The target is a DUF6894 domain-containing protein from an unclassified Mesorhizobium, and the sequence used here may be just one domain of it. Its binding site spans a helix, several strands and the adjoining loops, mixing hydrophobic side chains with many acidic ones.

Target sequence: MARFFFDLTDDGEVFPDPEGTELKSRKAAEDEAATALLEIAKDQMPETFRKVAIRVRDHTSKPLFTVKVTFEWVRELPDG

Starting design, a helical minibinder of 81 residues: SRRERVLKIIEFMRKAIEKLRKEGPKSEPISKKFQIVARAAYSQAMGLARDPEIKAEIEELYAYYKAVVAEVEAKLAAANQ

Folding the sequences together gives this model.
């Protein structure tokens, strides 16, 4: 068991995790970060473009990995 | 706007707490994903809020969330005896 901190980044602004969560392994932290990020992104669907990420740190504040979702509408121009 | 985003996050937190109180005593532990998402909402609301009274409301709401989590976990532990 180790404690991991899940900081949210939303369009460049950082929102630190004040508490962290105890998990069995780094692999578990990767899985939780990915699923949590997808839930956050789905809940806040953008109109045109959005970047959200979770940066995971260990108990010494050492960054371990980041998972990121980029959402954008790609406009397809008609002939005209 | 920033204020509208804060108010939506507060409403999300209230709904999450209500759901936890209604459904949390069932046989399943509170998921780690749920707790990570709830803390992200708290941190985001605190970072976006400008009004001290709104910040105080977010802090009280987060304290209430943690109390509800503790209550649900205690009930689940008792149920597993």

All structures and outcomes here are computed predictions, not laboratory measurements. Each round mutates the best binder so far, called the reference, and is compared with it.

Round 1. What does V37I/R39Y do in the binder's second helix?

Result: The modelled interaction gets weaker. Binder Arg39 forms a salt bridge with target Asp17 and hydrogen bonds to Thr21 and the Gly20 backbone, whereas tyrosine only rests against target Pro18 and Glu19. Binder Ile37 keeps valine's contacts with target Ala36 and Glu39 but loses Ile40. The missing polar network is the likelier cost.

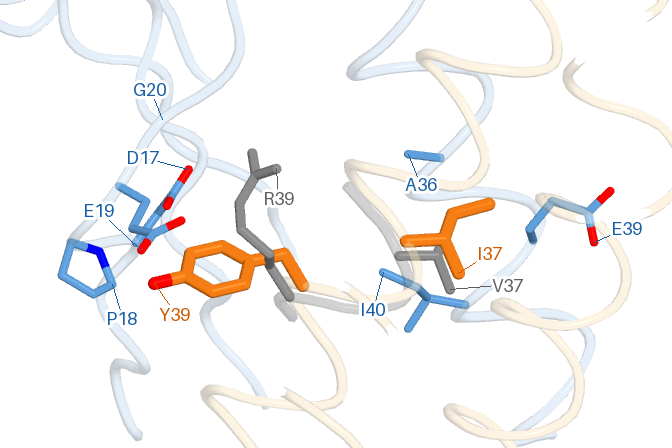
R39Y and V37I near target Asp17, Gly20 and Ile40, with old side chains gray, new ones orange and target residues blue. Here and below, any dashes link polar atoms that lie close in one sampled model; the description keeps to bonds found in a majority of the models.

Round 2. How does R39D/Q44W, in the same helix, fare?

Result: Predicted affinity is much lower, and no reliable bound arrangement emerges. Aspartate would bring negative charge toward target Asp17 and Glu19. Tryptophan may crowd the spot where binder Gln44 lies against target Leu8 and Phe15 and hydrogen-bonds to Asp10 and the target's own Gln44.

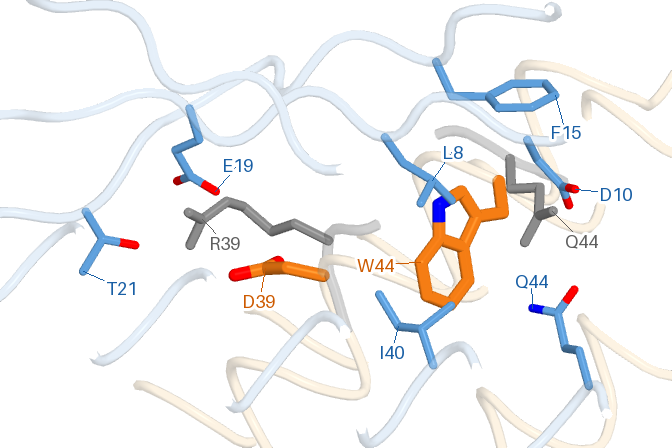
Q44W and R39D laid onto the earlier design's pose, near target Leu8, Asp10, Phe15 and Glu19.

Round 3. What follows from K32N/G47H, toward opposite ends of that helix?

Result: Computed binding is essentially unchanged. Binder Asn32 touches target Thr21, Leu23 and Glu32 just as lysine does, suggesting that positive charge is dispensable here. Binder His47 reaches target Phe15, which glycine only grazes, without evident benefit.

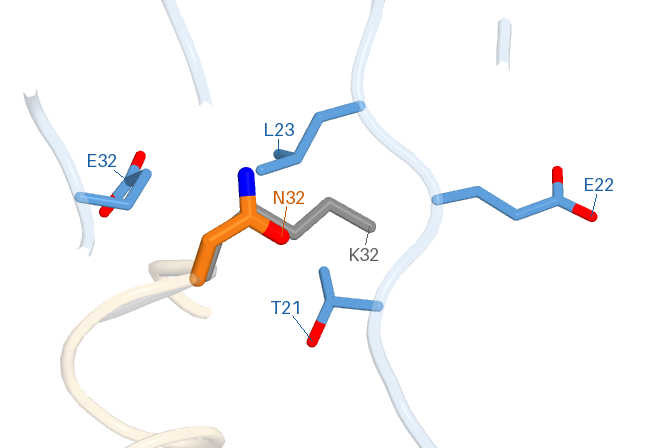
K32N beside target Thr21, Leu23 and Glu32.

Round 4. What happens with Q44A/L48Y, one helical turn apart?

Result: The pair is predicted to destabilize the complex. Binder Ala44 still touches target Phe15 but gives up Leu8 and glutamine's hydrogen bonds. Binder Tyr48 keeps leucine's Phe15 contact and hydrogen-bonds to target Asp10, apparently too little to compensate.

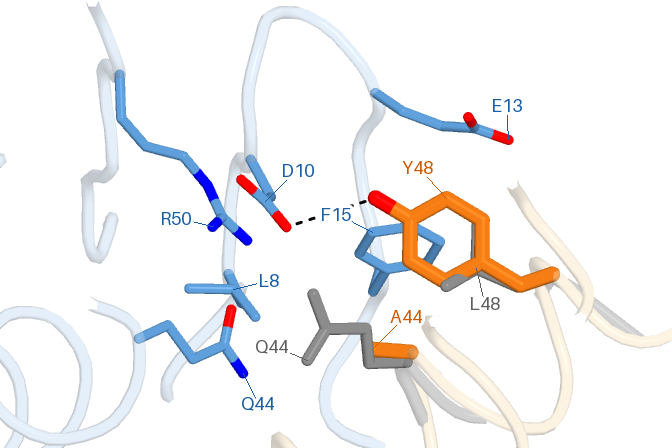
Q44A and L48Y near target Leu8, Asp10 and Phe15.

Round 5. How does the binder respond to Q44D/K66L, in its second and third helices?

Result: Computed binding goes down sharply, leaving the binder's placement uncertain. Aspartate at binder position 44 would face target Asp10 with like charge, and leucine cannot make the salt bridge from binder Lys66 to target Glu19. Either could be responsible.

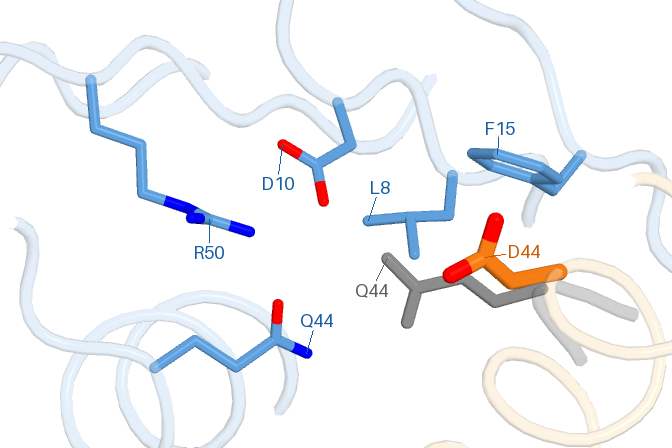
Q44D laid onto the earlier design's pose, near target Leu8, Asp10 and Phe15.

Round 6. What comes of I36Y/V37F, in the middle of the second helix?

Result: The modelled interaction gets far weaker, with no dependable docking. In the reference, binder Ile36 sits against target Phe6 and Ala36, and binder Val37 against target Ala36, Glu39 and Ile40. Two aromatic rings may not fit where the helices meet so closely.

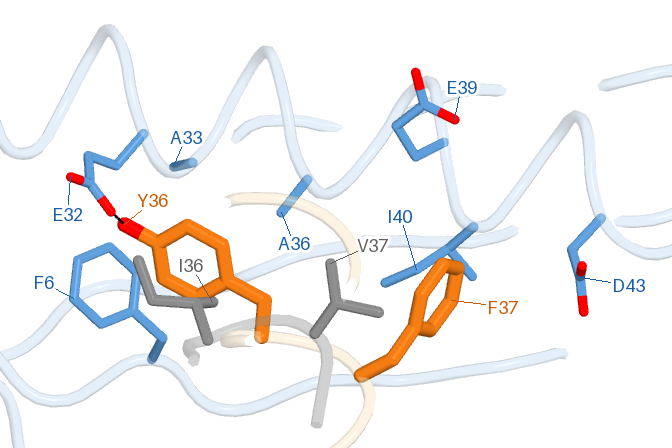
I36Y and V37F near target Phe6, Ala36, Glu39 and Ile40.

Round 7. Where does K32Y/Q44F, again in the second helix, leave the design?

Result: Predicted affinity is higher, and this becomes the reference. Binder Tyr32 keeps lysine's contacts with target Thr21, Leu23 and Glu32 and adds a backbone hydrogen bond to Glu32. Binder Phe44 trades glutamine's hydrogen bonds for packing against target Leu8, Asp10, Phe15 and Phe49.

Elsewhere, binder Phe12, Ser31 and Phe34 pick up target Ile40, Glu32 and Glu39, respectively, while binder Leu48 leaves target Phe15. Either ring could help by covering nonpolar surface.

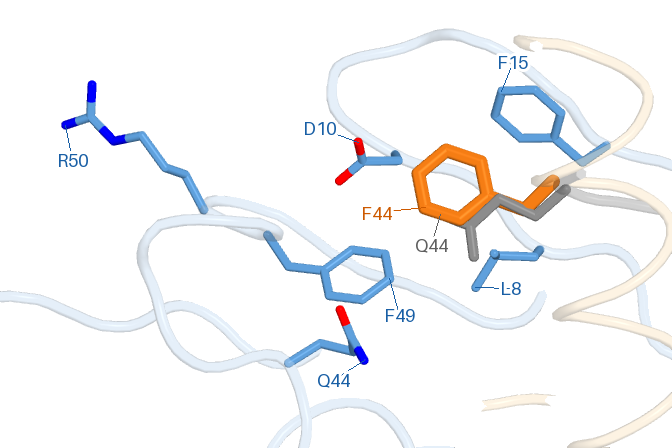
Q44F among target Leu8, Asp10, Phe15 and Phe49.

Round 8. What is the effect of F34K/K66Y, in the second and third helices?

Result: It is predicted to destabilize the complex severely, and no trustworthy bound structure is found. Tyrosine removes the salt bridge from binder Lys66 to target Glu19. Binder Phe34 touches only target Glu39, which might seem to suit lysine, but the ring may also support the binder's own fold.

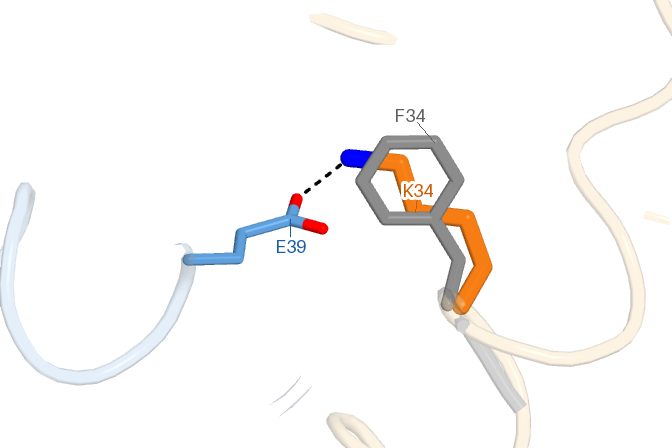
F34K beside target Glu39.

Round 9. How does I36P/R39N play out in the second helix?

Result: Computed binding falls steeply, and the partners have no well-defined arrangement. Proline lacks the backbone hydrogen a helix needs and may distort the stretch where binder Ile36 meets target Phe6, Glu32 and Ala36. Asparagine has neither the reach nor the charge that binder Arg39 brings to target Asp17.

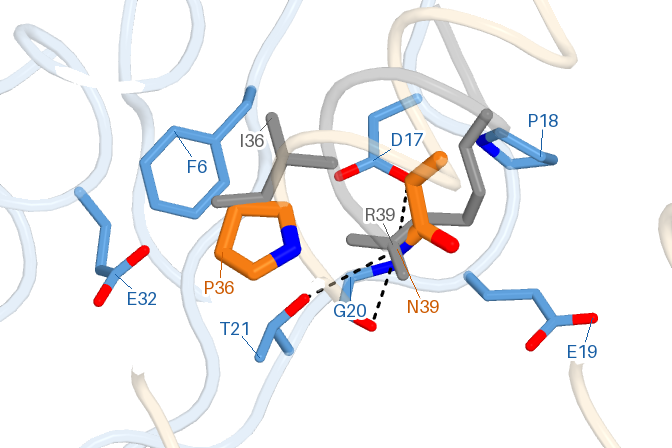
R39N and I36P near target Phe6, Asp17, Thr21 and Glu32.

Round 10. What about S31T/R39K, two conservative mutations in that helix?

Result: Predicted affinity is far lower. Binder Lys39 keeps the salt bridge to target Asp17 and the hydrogen bonds to Gly20 and Thr21, but loses arginine's packing along that loop. Binder Thr31 drops serine's hydrogen bond to target Glu32, and Tyr32 loses its backbone bond there too. Arginine's broad, flat tip may matter, though these contacts hardly explain so large a fall.

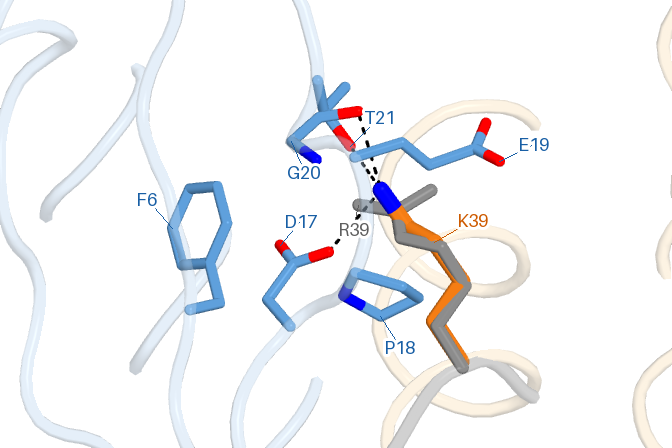
R39K beside target Asp17, Gly20 and Thr21.

Round 11. What does F34Q/A40L change along the second helix?

Result: The modelled interaction becomes much weaker. Binder Gln34 loses phenylalanine's contact with target Glu39. Binder Leu40 reaches target Phe6, Ile40 and Ile54 in place of alanine's Leu8, while binder Phe12 loses target Ile40 and the bonds from Ser31 and Tyr32 to target Glu32 disappear. Leucine may wedge the surfaces out of register, or losing Phe34 may unsettle the binder.

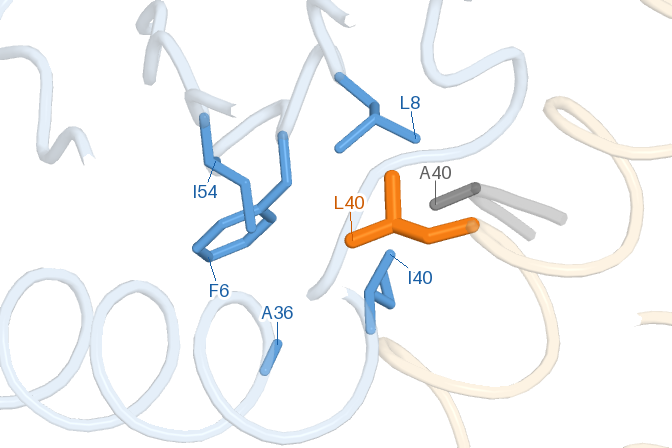
A40L among target Phe6, Leu8, Ile40 and Ile54.

Round 12. How does F34K/S43F, also in the second helix, turn out?

Result: Computed binding drops heavily, with no credible bound position. Binder Ser43 nestles against target Phe15 and hydrogen-bonds to the Pro16 backbone, whereas phenylalanine lacks the hydroxyl and needs much more room. With F34K also present, the blame cannot be assigned.

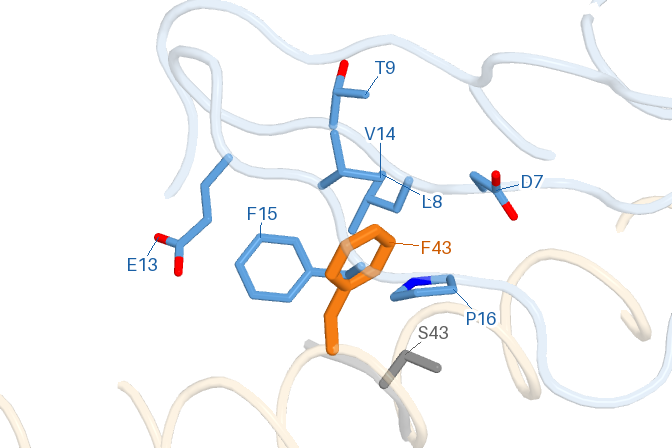
S43F laid onto the earlier design's pose, near target Val14, Phe15 and Pro16.

Round 13. What does S31Q/K33R do early in the second helix?

Result: Predicted affinity stays about level. Binder Gln31 loses serine's hydrogen bond to target Glu32. Binder Arg33 still lies against target Thr35 and Glu39, but without lysine's Glu39 salt bridge, Ala36 contact or backbone bond to Glu32. These links appear to contribute little.

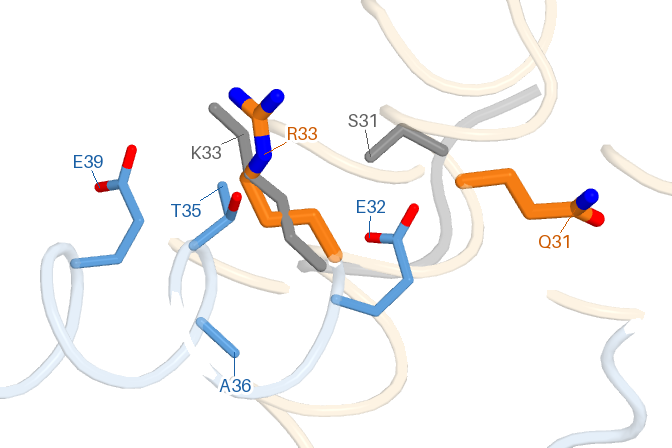
K33R and S31Q near target Glu32, Thr35 and Glu39.

Round 14. And S31A/K33A, at the same positions?

Result: The modelled interaction holds roughly steady. Binder Ala31 makes no lasting target contact, while Ala33 retains only the backbone bond to target Glu32 and packing on Thr35. Neither original side chain seems essential, which points toward R39K as the main cost in round 10.

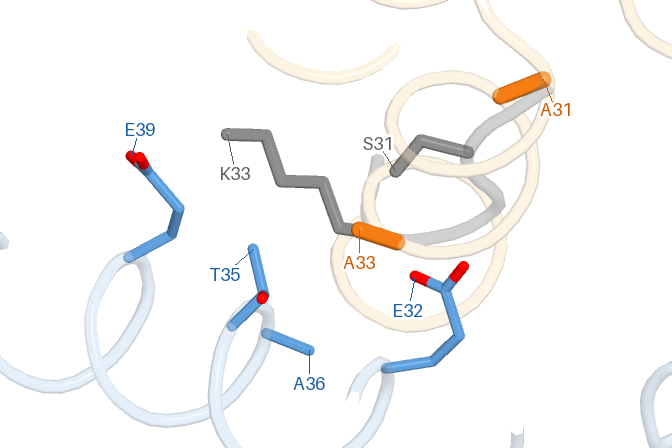
K33A and S31A near target Glu32, Thr35 and Glu39.

Round 15. What follows from R39H/S43G, one turn apart in the second helix?

Result: Computed binding goes down. Binder His39 hydrogen-bonds to target Asp17 but lacks arginine's salt bridge and its bonds to Gly20 and Thr21. Binder Gly43 only brushes target Phe15 and Pro16, giving up serine's hydrogen bond. Both mutations plausibly loosen the hold on this loop.

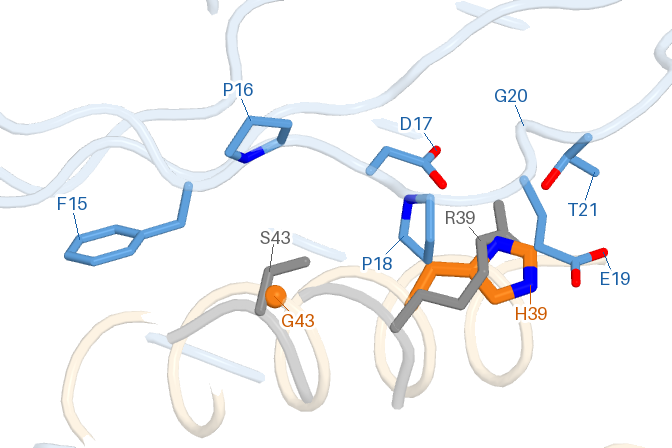
R39H and S43G along the target segment from Phe15 to Thr21.

Round 16. How does F12R/S43G, in the first and second helices, compare?

Result: It is predicted to destabilize the complex greatly, and the docking becomes unreliable. Binder Phe12 lies against target Ile40 and Asp43. Arginine might pair with the aspartate but would cover the isoleucine poorly, while glycine again removes binder Ser43's hydroxyl.

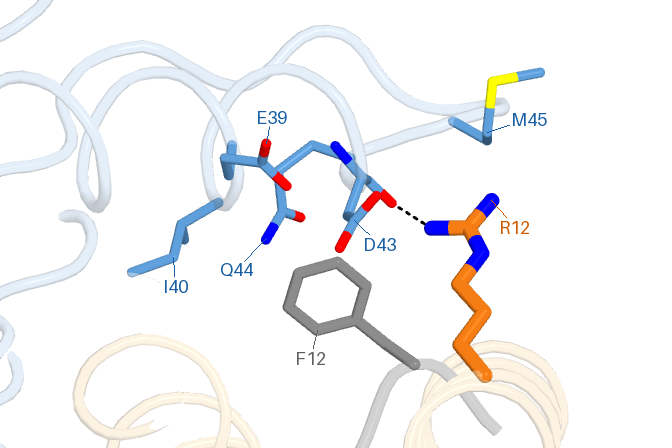
F12R near target Ile40 and Asp43.

Round 17. What happens with F12I/Y62M, in the first and third helices?

Result: Predicted affinity is lower. Binder Ile12 still touches target Asp43 but no longer reaches Ile40. Binder Met62 cannot make tyrosine's hydrogen bond to target Glu19 and scarcely meets the loop. Both flanking helices lose contact, so either mutation could account for the decline.

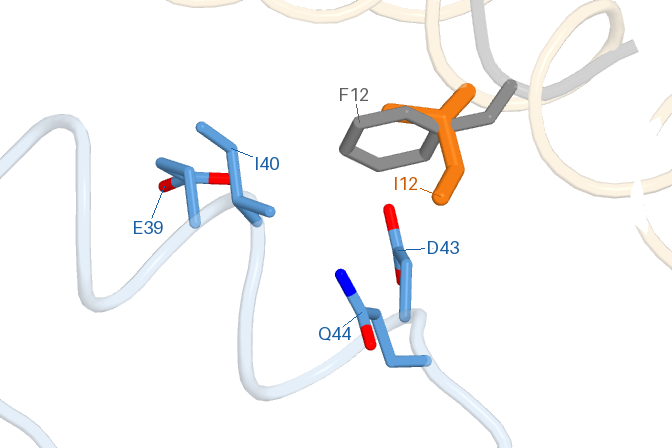
F12I near target Ile40 and Asp43.

Round 18. What comes of R5K/F44Q, in the first and second helices?

Result: The pair is predicted to stabilize the complex and becomes the reference. Binder Gln44, the starting residue, gives up target Phe49 but keeps Leu8 and Phe15 and hydrogen-bonds to Asp10. Binder Leu48 regains target Phe15. Binder Lys5 has no steady target contact, losing arginine's salt bridge to Asp10 and hydrogen bond to the Thr48 backbone.

Glutamine may suit this partly polar spot better than a ring, which would make Tyr32 the likelier benefit in round 7. Neither round isolates a single mutation, however.

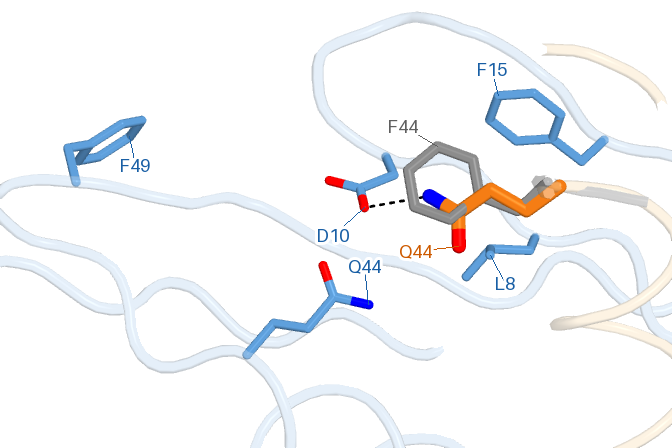
F44Q among target Leu8, Asp10, Phe15 and Phe49.

Round 19. How does E28Y/R39A, in the second helix, fare?

Result: The modelled interaction gets far weaker. Binder Glu28 only skims target Lys24, and tyrosine finds no stable partner. Binder Ala39 hardly reaches target Asp17 and loses arginine's salt bridge and its bonds to Gly20 and Thr21, the more probable cause.

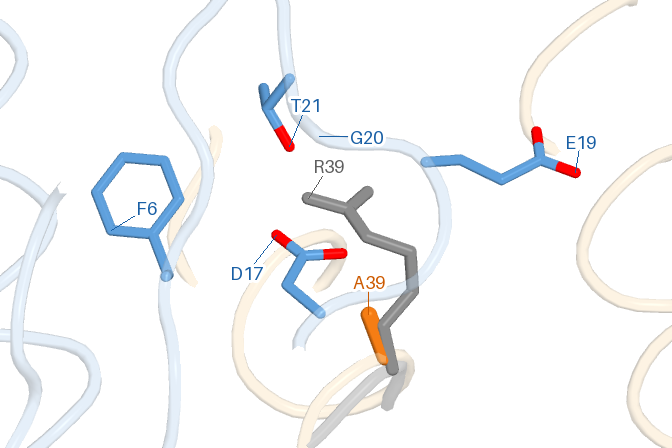
R39A near target Asp17, Gly20 and Thr21.

The best design overall is the round 18 reference, which differs from the start only by R5K/K32Y. Its predicted affinity is far higher than the start's, and its interface is modelled with confidence.

Final sequence: SRREKVLKIIEFMRKAIEKLRKEGPKSEPISYKFQIVARAAYSQAMGLARDPEIKAEIEELYAYYKAVVAEVEAKLAAANQ

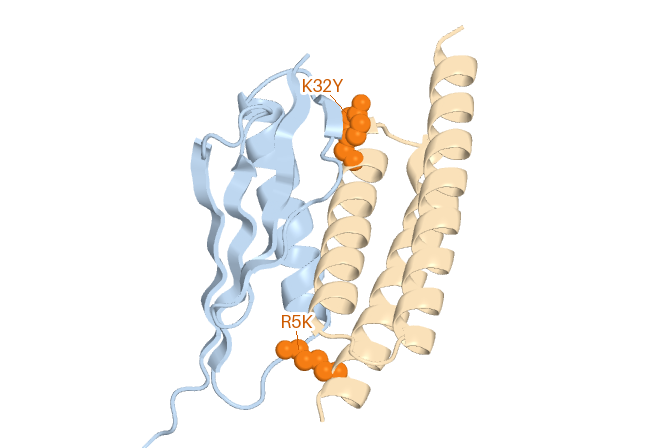
The whole final complex, with the target pale blue, the binder pale orange and the side chains that differ from the start as orange spheres.

What does this target want from a binder? Because mutations come in pairs, preferences at single positions are inferences. The predictions most consistently favor arginine at binder position 39, engaging target Asp17, Gly20 and Thr21, since every variant replacing it fares worse, even with lysine. Binder Ser43, Tyr62 and Lys66 supply hydrogen bonds and positive charge to the same acidic loop.

Along the second helix, the predictions favor compact nonpolar residues, Ile36, Val37 and Ala40, against target Phe6, Leu8, Ala36 and Ile40. They also favor binder Tyr32 over target Thr21 and Leu23, and binder Gln44 between target Leu8, Phe15 and Asp10, with Leu48 alongside. Phenylalanine looks worth keeping at binder positions 12 and 34. Positions 31 and 33 are more tolerant, and the best design does without a salt bridge from position 5.

The predictions argue against acidic side chains at binder positions 39 and 44, proline within the contact helix, and added bulk at the closely fitted positions 36, 37, 40 and 43.